# Antibody Fv design against a pyridoxamine 5'-phosphate oxidase family protein

The target is a pyridoxamine 5'-phosphate oxidase family protein from Methanosalsum natronophilum.

Target sequence: MKADLRYLFDTYSLAALATSDHDNRPYINLVTVAVTQDLKHILFSTNMFTQKYNNISNNPKVSLLLDSRKNSITDLYDAIAVTVIGTCTELGSDELPYFLEIYLNKNPELADFVHSKDNVLFKVEVEKYILVKNFKDVFELNMNVS

Starting Fv, numbered sequentially along each chain: VH: EVQLQQSGPELVQPGASVKISCKTSGYTFTSKIIHWVKQSHGKSLEWIGGIFPSSGDTSYKQSFKDKATLTVDKSSSTAYMELNSLTSEDSAVYYCATSGKGYWGQGTLVTVSA VL: DILLTQSPAILSVSPGERVSFSCRASQSVYDILHWFQQRINGSPRLLIEYADKLQSGIPSRFSGSGSGTDFTLTINSVESEDIADYYCQQGLEYPLTFGSGTKLEIK

This is the structural model for those sequences.
Amino acid sequence: MKADLRYLFDTYSLAALATSDHDNRPYINLVTVAVTQDLKHILFSTNMFTQKYNNISNNPKVSLLLDSRKNSITDLYDAIAVTVIGTCTELGSDELPYFLEIYLNKNPELADFVHSKDNVLFKVEVEKYILVKNFKDVFELNMNVS
Amino acid sequence: EVQLQQSGPELVQPGASVKISCKTSGYTFTSKIIHWVKQSHGKSLEWIGGIFPSSGDTSYKQSFKDKATLTVDKSSSTAYMELNSLTSEDSAVYYCATSGKGYWGQGTLVTVSA
Amino acid sequence: DILLTQSPAILSVSPGERVSFSCRASQSVYDILHWFQQRINGSPRLLIEYADKLQSGIPSRFSGSGSGTDFTLTINSVESEDIADYYCQQGLEYPLTFGSGTKLEIK
């Protein structure tokens, strides 16, 4: 299972982020992600003036979906997907170099975006991974985050 | 309320080692990096290094890489810094700090007597 | 390492005056520059995060500005409780670095 997770996060960088507003309405959008080596944290950047930022500020519980779709006829059987369940927090200013290195090593073209005014880096403390393979095979990995 | 409580002052001889503790409370210990900072008398602040309790990963300023060792004990929510082979140049106040709202410990005075 | 140069080393002002502290970085740190206050015998206290974001509980007479390499901390009307050393710190990369500090004195 961990090998499949590393494959997904090493190969793909775009994930669907699910947040909810104050009325519990789901909101889904794309974010560019990186994962820590130990799989305990997922990083993404966003602008402060977006719906997802407002949603996270009111409710930090989020989900992410990352998958290997190629838009080919074989995706039904060959694609693998992971759902991430976690809690999102904005990074503190003094821990930025540690997490930025991880984020930018994966996504070097985003250096100017991440450093732009009013853009912030979030970390998702991962509670659980749910991996789907071979159309219907489901695997769960619980992260012991306290 | 977030608190970082450091161990008391140390008076030590040259060549000895000292281990400073930083006990945290009021937040999830594994969620924030702990940094250590040196302040010599009449001088500015100097970053020693940091440790992420979740992973145990450390980062050090190059000049402290052979001087300081950072560790954590998750069960007691306590961070430690060990300074080895002490000289008079190591006499200073040492702070621990966590990320976010800029919470700092009260400082630990280390005096290396000649 | 990113060098932060603070000037002047000492500011001596009268109560109620406006005072500005300068911090210059050896390379762009974007807006990832923070300001700390340290009173005598105290621990550093975060005043401003990300160049201009005033921290909760800090008086509104404090403000920050700048980006790239040139940054300013301003106290609009100095009070006696503001007697302290002031430090800038960059958070862009390790090693984290601090300026040499500016001491604020009241005449």
């Amino acid at each position: 299972m961990k090998a499949d997770l590393r494959y997904l996060f090493d190969t793909y960088s775009l994930a669907a982020l699910a947040t909810s507003d104050h009325d519990n309405r789901p909101y889904i959008n794309l974010v560019t992600v990186a994962v820590t080596q130990d799989l305990k944290h997922i990083l993404f950047s966003t602008n402060m003036f977006t719906q997802k930022y407002n949603n996270i500020s009111n409710n930090p519980k989020v989900s992410l979906l990352l998958d290997s779709r190629k838009n080919s006829i074989t995706d039904l059987y060959d694609a693998i997907a992971v759902t991430v369940i976690g809690t999102c927090t904005e990074l503190g200013s003094d821990e930025l170099p540690y997490f930025l290195e991880i984020y930018l090593n994966k996504n070097p073209e985003l250096a100017d975006f991440v450093h732009s005014k009013d853009n912030v880096l979030f970390k998702v403390e991962v509670e659980k991974y749910i991996l789907v393979k071979n159309f219907k095979d489901v695997f769960e990995l619980n992260m012991n985050v306290s | 309320e977030v608190q970082l409580q450091q161990s008391g002052p140390e008076l030590v001889q040259p060549g000895a080692s000292v281990k400073i503790s930083c006990k945290t409370s009021g937040y999830t210990f594994t969620s924030k990096i702990i940094h250590w900072v040196k302040q010599s008398h009449g001088k500015s602040l100097e970053w020693i290094g940091g440790i992420f309790p979740s992973s145990g990963d450390t980062s050090y300023k190059q000049s402290f890489k052979d001087k300081a060792t950072l560790t954590v004990d998750k069960s007691s929510s306590t961070a430690y810094m060990e300074l080895n082979s002490l000289t008079s140049e190591d006499s200073a106040v040492y702070y621990c700090a966590t990320s976010g709202k800029g919470y700092w410990g009260q400082g630990t005075l280390v005096t290396v007597s000649a | 390492d990113i060098l932060l140069t603070q000037s002047p080393a000492i500011l001596s002002v009268s109560p109620g005056e406006r005072v500005s502290f300068s911090c210059r970085a050896s390379q762009s740190v974007y807006d990832i520059l923070h300001w700390f206050q340290q009173r005598i015998n105290g621990s550093p206290r975060l005043l401003i995060e990300y160049a201009d974001k005033l921290q909760s509980g800090i008086p509104s007479r404090f403000s920050g500005s700048g980006s790239g390499t040139d940054f300013t901390l301003t106290i609009n009307s100095v009070e006696s409780e503001d007697i302290a050393d002031y430090y800038c710190q960059q958070g862009l990369e390790y090693p984290l670095t601090f300026g040499s500090g500016t001491k604020l004195e009241i005449k």

All structures here are predicted, and each binding outcome is computed from the modelled interface rather than measured.

1. The first mutant combines VH F52Y, VH S54G and VL D52S. VH Phe52 lies against target His41, Tyr98 and Phe99, the VH Ser54 backbone hydrogen-bonds to target Lys40, and VL Asp52 forms a salt bridge with target Lys117. Predicted binding is reduced, so the starting Fv remains the parent. The mutant has no reliable modelled position on the target, and the loss cannot be assigned to one mutation.

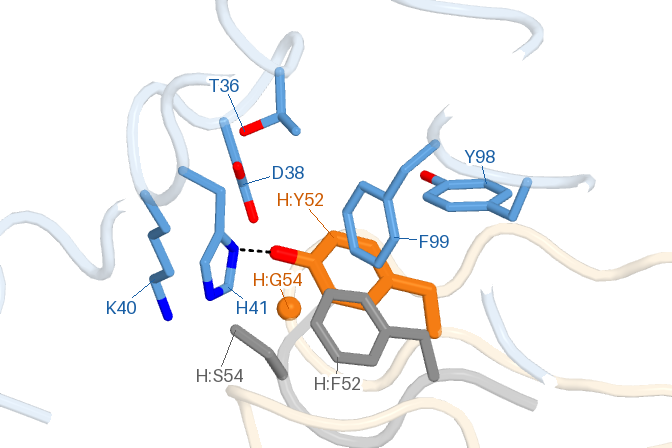
VH F52Y and S54G near target Lys40, His41, Tyr98 and Phe99, with old side chains gray, new ones orange and target residues blue. In every panel, a dashed line is a polar contact in that particular model; the text follows the consensus of the predictions, so the two can differ.

2. VH D57G removes an aspartate that rests against target Tyr98 and hydrogen-bonds to it. The mutant is predicted to bind worse. Its placement is uncertain, but losing that bond or loosening CDR-H2 with a glycine could be responsible.

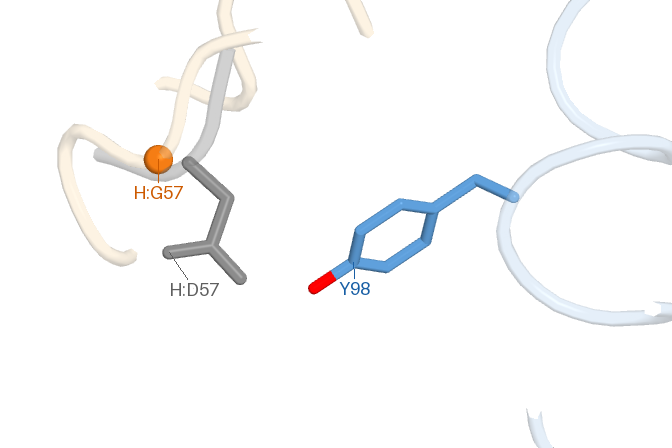
VH D57G beside target Tyr98.

3. VL K53R replaces a CDR-L2 lysine that touches target Met48 and sits near the like charge of target Lys117. Predicted affinity increases, and this mutant becomes the parent. Arginine keeps the methionine contact and adds a salt bridge to target Glu90, probably because its longer side chain carries the charge toward the acid and away from the target lysine.

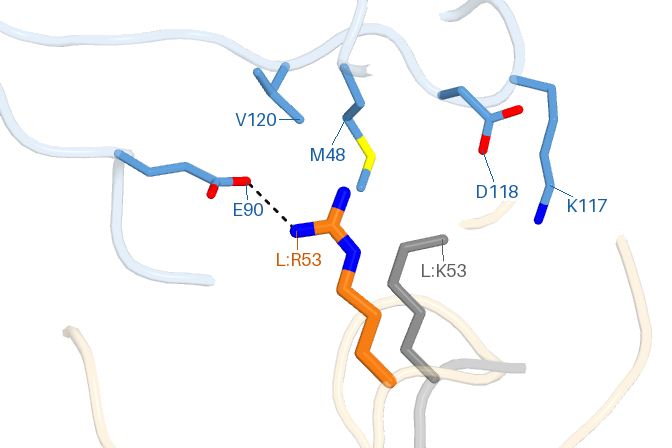
VL K53R with target Met48, Glu90 and Lys117.

4. VL G91S adds a side chain in CDR-L3, where glycine only grazes target Ser93, Leu96 and Pro97. Predicted binding is much stronger, and the mutation is kept. The new serine hydrogen-bonds to the backbone of target Ser93, suggesting that a small polar group can occupy this space without crowding it.

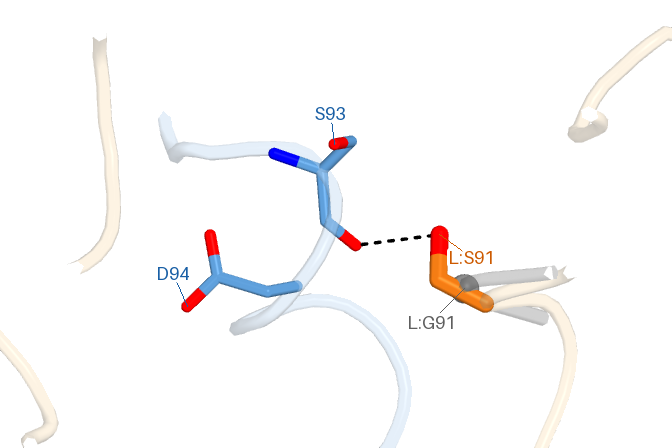
VL G91S with target Ser93 and Asp94.

5. VH S55N, VL D31S and VL H34L are made together. VH Ser55 hydrogen-bonds to target Tyr98, while in CDR-L1, VL Asp31 brushes target Lys117 and VL His34 rests on target Ser93. Predicted binding is improved, and all three pass into the parent. VH Asn55 keeps the hydrogen bond, and VL Ser31 and Leu34 make only marginal contact. VL Glu49 gains a bond to the target Ser93 backbone and VL Ser91 settles against target Asp94, although that aspartate loses bonds to VH His35 and VL Tyr94. This local adjustment may explain the gain, but no mutation can be credited alone.

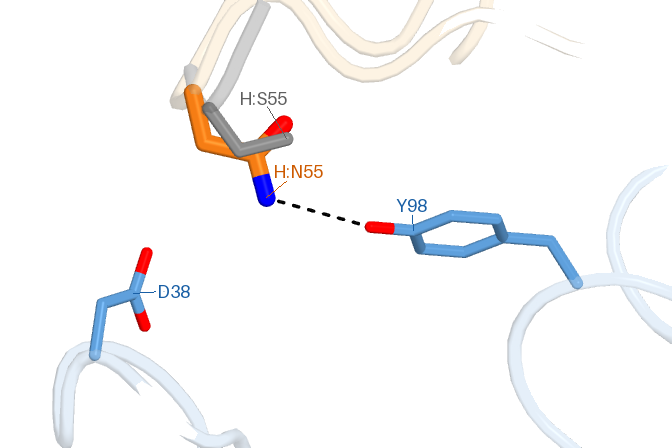
VH S55N with target Asp38 and Tyr98.

6. VL S91N enlarges the serine that now sits against target Ser93 and Asp94. Predicted affinity decreases. Asparagine keeps both contacts and hydrogen-bonds to target Ser93, while the bond from VH His35 moves from the backbone of target Asp94 to its side chain. The extra bulk may disturb a close fit.

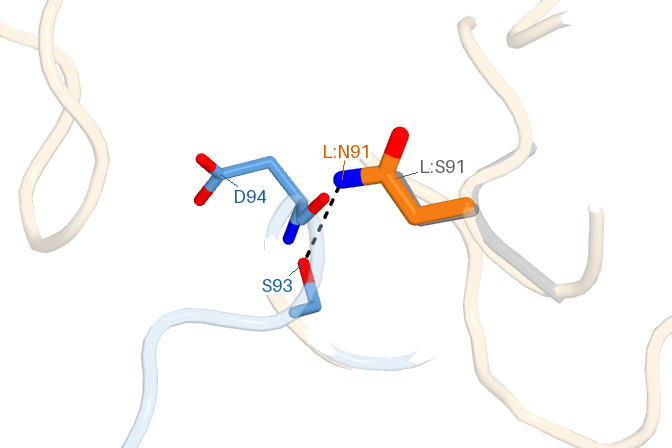
VL S91N beside target Ser93 and Asp94.

7. This mutant carries VH F52Y, VL S91M and VL Y94L. In the parent, VH Phe52 contacts target His41, Tyr98 and Phe99, VL Ser91 meets target Ser93 and Asp94, and VL Tyr94 covers target Pro97 and Tyr98. It is expected to be a much weaker binder, and no dependable complex emerges. Crowding at VL position 91 is plausible but cannot be separated from the other changes.

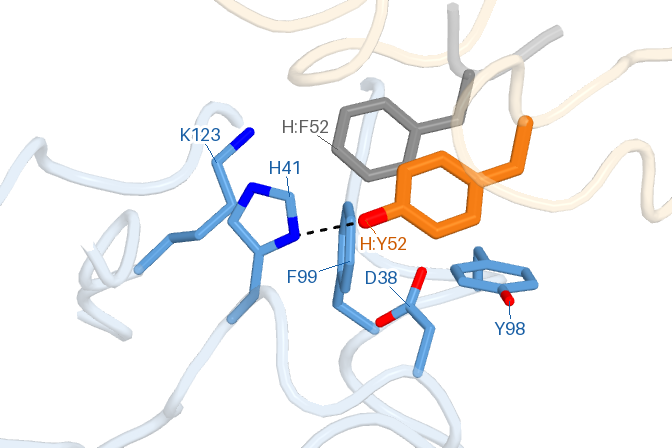
VH F52Y with target His41, Tyr98 and Phe99.

8. VL E49L replaces a framework glutamate that hydrogen-bonds to both the backbone and side chain of target Ser93, close to the like charge of target Asp94. Predicted binding is weaker. Leucine scarcely reaches the serine, and VH Ile33 loses contact with target Phe99. The hydrogen bonds appear to be worth more than any relief from charge repulsion.

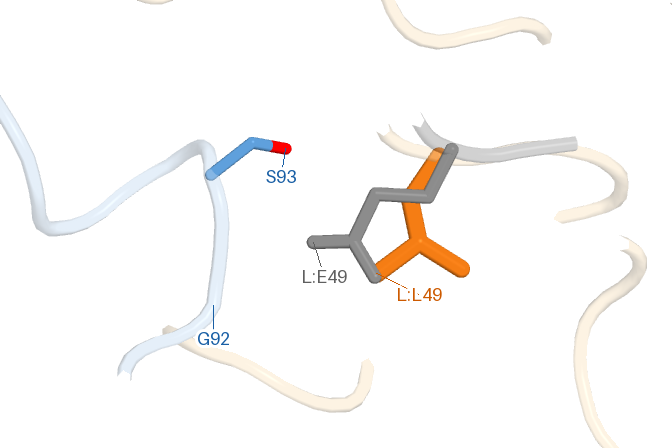
VL E49L with target Gly92 and Ser93.

9. VH D57Y and S59G accompany VL Y30R. VH Asp57 bonds to target Tyr98, VH Ser59 has no consistent partner, and VL Tyr30 leans on target His115. Predicted affinity decreases sharply. Neither new VH residue holds a target contact, while VL Arg30 reaches a different patch, touching target Met48, hydrogen-bonding to Tyr53 and forming a salt bridge with Glu90. The Fv seems to have shifted, gaining contacts that do not make up for those it gives up.

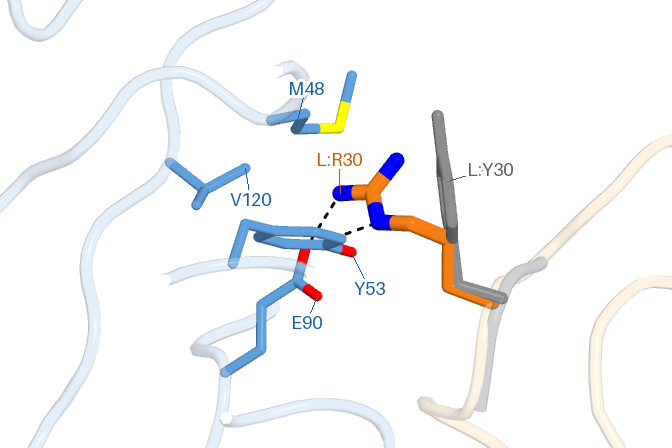
VL Y30R near target Met48, Tyr53 and Glu90, with the parent superimposed on the new pose.

10. VH D57Y is combined with VL L34H and Y50K. VH Asp57 bonds to target Tyr98, VL Leu34 grazes target Ser93, and VL Tyr50 in CDR-L2 lies across target Ser93 and Leu96. The mutant is predicted to bind far worse. VH Tyr57 touches target Tyr98 without the hydrogen bond, VL His34 regains its contact with target Ser93, and VL Lys50 makes only glancing contacts. VL Glu49 also loses its bond to the target backbone. Lost bonds and lost aromatic packing may both contribute.

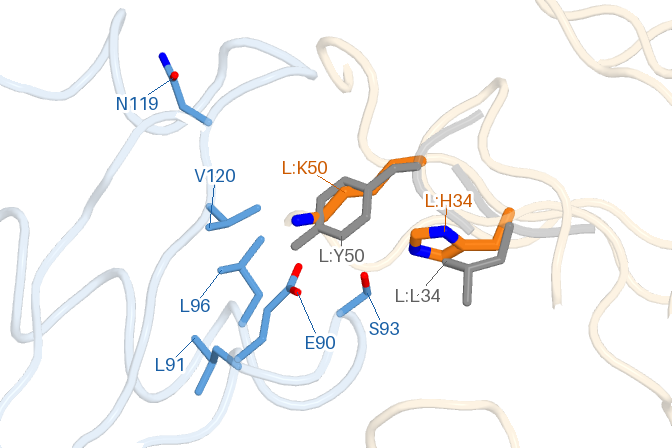
VL Y50K and L34H with target Glu90, Ser93 and Leu96.

11. VH N55V exchanges the CDR-H2 asparagine that hydrogen-bonds to target Tyr98. Predicted binding is greatly reduced. Valine lies against target Asp38 instead, and new bonds form from VH Ser54 to that aspartate and from VL Tyr50 to the target Leu91 backbone. These apparently cannot replace the bond to target Tyr98, which both serine and asparagine supply.

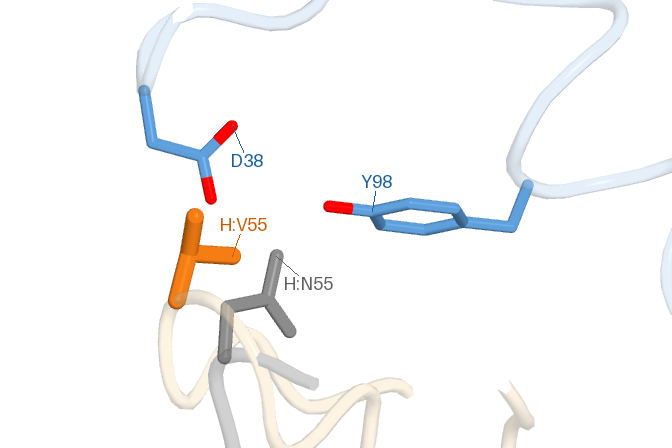
VH N55V with target Asp38 and Tyr98.

12. VH F52T puts threonine in place of the ring that contacts target His41, Tyr98 and Phe99. The result is much weaker predicted binding. Threonine reaches only the tyrosine, and VL Ser91 loses its packing against target Asp94. A short side chain probably cannot span this aromatic patch.

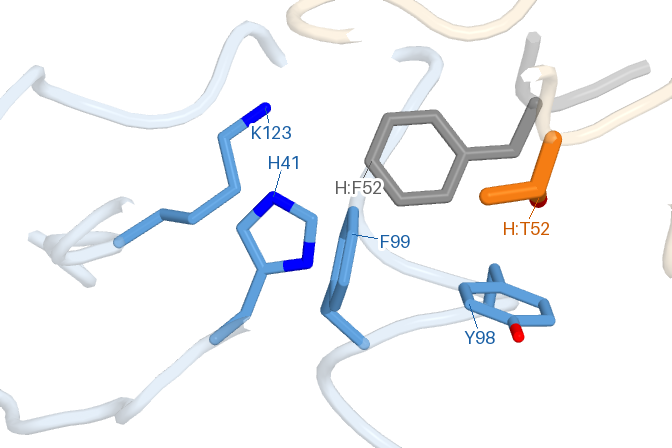
VH F52T with target His41, Tyr98 and Phe99.

13. VL Y50M replaces the tyrosine lying across target Ser93 and Leu96. Predicted affinity decreases. Methionine retains only the serine contact, and although VL Ser31 now meets target Lys117, VL Ser91 loosens from target Asp94. A flexible chain likely covers this surface less well than a flat ring.

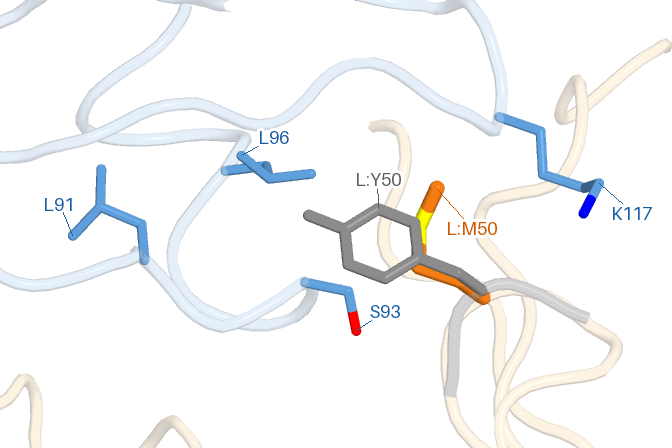
VL Y50M with target Ser93, Leu96 and Lys117.

14. VL Y50W places a larger ring where the same tyrosine meets target Ser93 and Leu96. This mutant is expected to be a weaker binder. Tryptophan preserves both contacts, but VL Arg53 parts from target Met48 and VH Ile33 from target Phe99. Accommodating the larger ring may shift the rest of the interface.

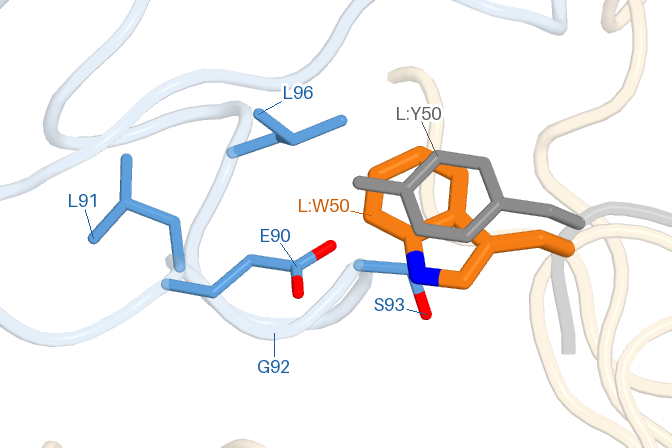
VL Y50W with target Ser93 and Leu96.

15. VL L96R changes a CDR-L3 leucine in light contact with target Asp94 and Pro97. Predicted affinity decreases greatly. Arginine presses against the aspartate without forming a salt bridge. VL Glu49 and Tyr50 gain contacts around target Gly92, while VH Ile33 loses target Phe99. The contacts do not clearly explain so large a loss, though burying a bulky, unpaired charge might.

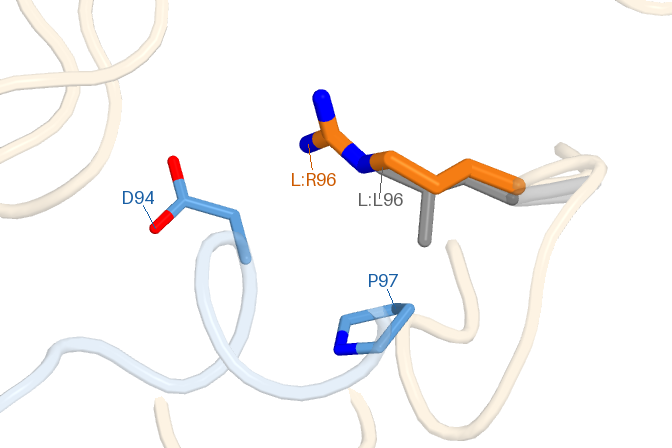
VL L96R with target Asp94 and Pro97.

16. VL Y50V, S91R and Y94R alter three residues along one target helix. VL Tyr50 touches target Ser93 and Leu96, VL Ser91 touches target Ser93 and Asp94, and VL Tyr94 touches target Pro97 and Tyr98. Predicted binding is far weaker. The complex is too uncertain to read, but removing two rings while adding two long, charged side chains probably spoils the fit.

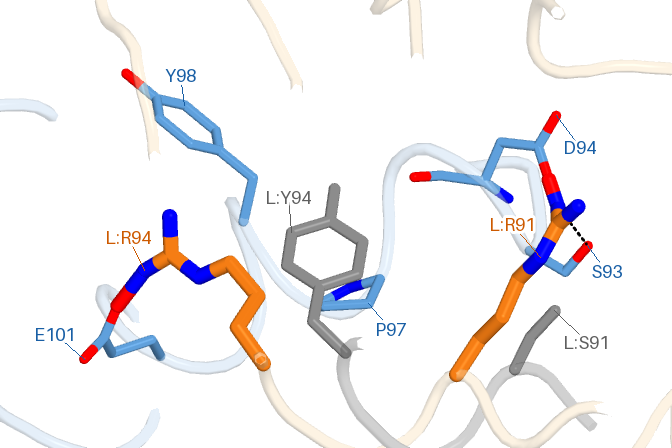
VL S91R and Y94R with target Ser93, Asp94, Pro97 and Tyr98.

17. VL R53A shortens the arginine that rests on target Met48 and pairs with target Glu90. The mutant is predicted to bind much worse. Alanine makes no lasting target contact, and VH Ile33 loses target Phe99. Together with VL K53R, this suggests that both reach and positive charge matter here.

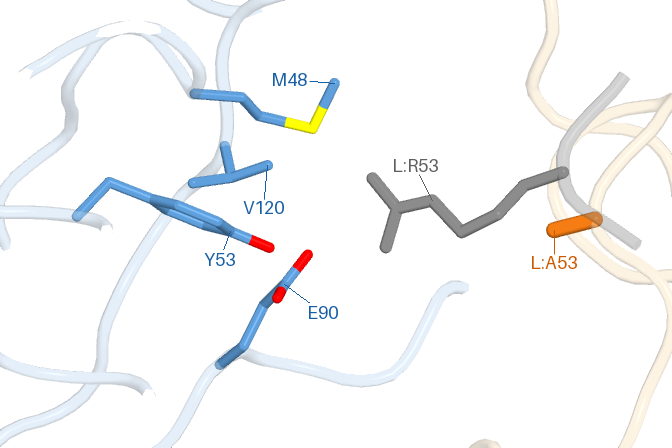
VL R53A with target Met48 and Glu90.

The best design overall is mutant 5, which carries VH S55N and VL D31S, H34L, K53R and G91S. Its interface is modelled with confidence, and its predicted binding is much stronger than that of the starting Fv.

Final Fv: VH: EVQLQQSGPELVQPGASVKISCKTSGYTFTSKIIHWVKQSHGKSLEWIGGIFPSNGDTSYKQSFKDKATLTVDKSSSTAYMELNSLTSEDSAVYYCATSGKGYWGQGTLVTVSA VL: DILLTQSPAILSVSPGERVSFSCRASQSVYSILLWFQQRINGSPRLLIEYADRLQSGIPSRFSGSGSGTDFTLTINSVESEDIADYYCQQSLEYPLTFGSGTKLEIK

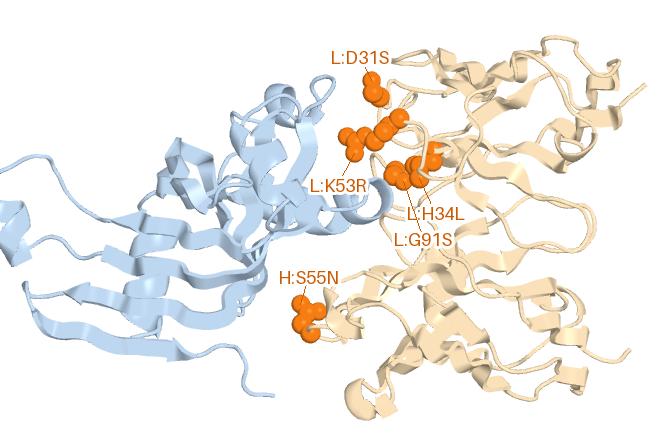
The final complex, with the target pale blue, the Fv pale orange and side chains that differ from the start as orange spheres.

The predictions favor a binder that fits closely around the target helix from Ser93 to Phe99. At one end, target Ser93 and Asp94 are best met by a small polar serine at VL 91, with a hydrogen-bonding glutamate at VL 49 and a tyrosine at VL 50 that extends to target Leu96. Beside them, arginine at VL 53 reaches target Glu90 and Met48. At the other end, the models favor phenylalanine at VH 52 against target His41, Tyr98 and Phe99, and hydrogen bonds to that tyrosine from asparagine or serine at VH 55 and aspartate at VH 57.

The predictions disfavor replacing these polar partners with side chains that cannot hydrogen-bond, shortening VH 52 or VL 53, exchanging VL Tyr50 for a flexible chain or a larger ring, exceeding the size of serine at VL 91, and placing arginine at VL 96.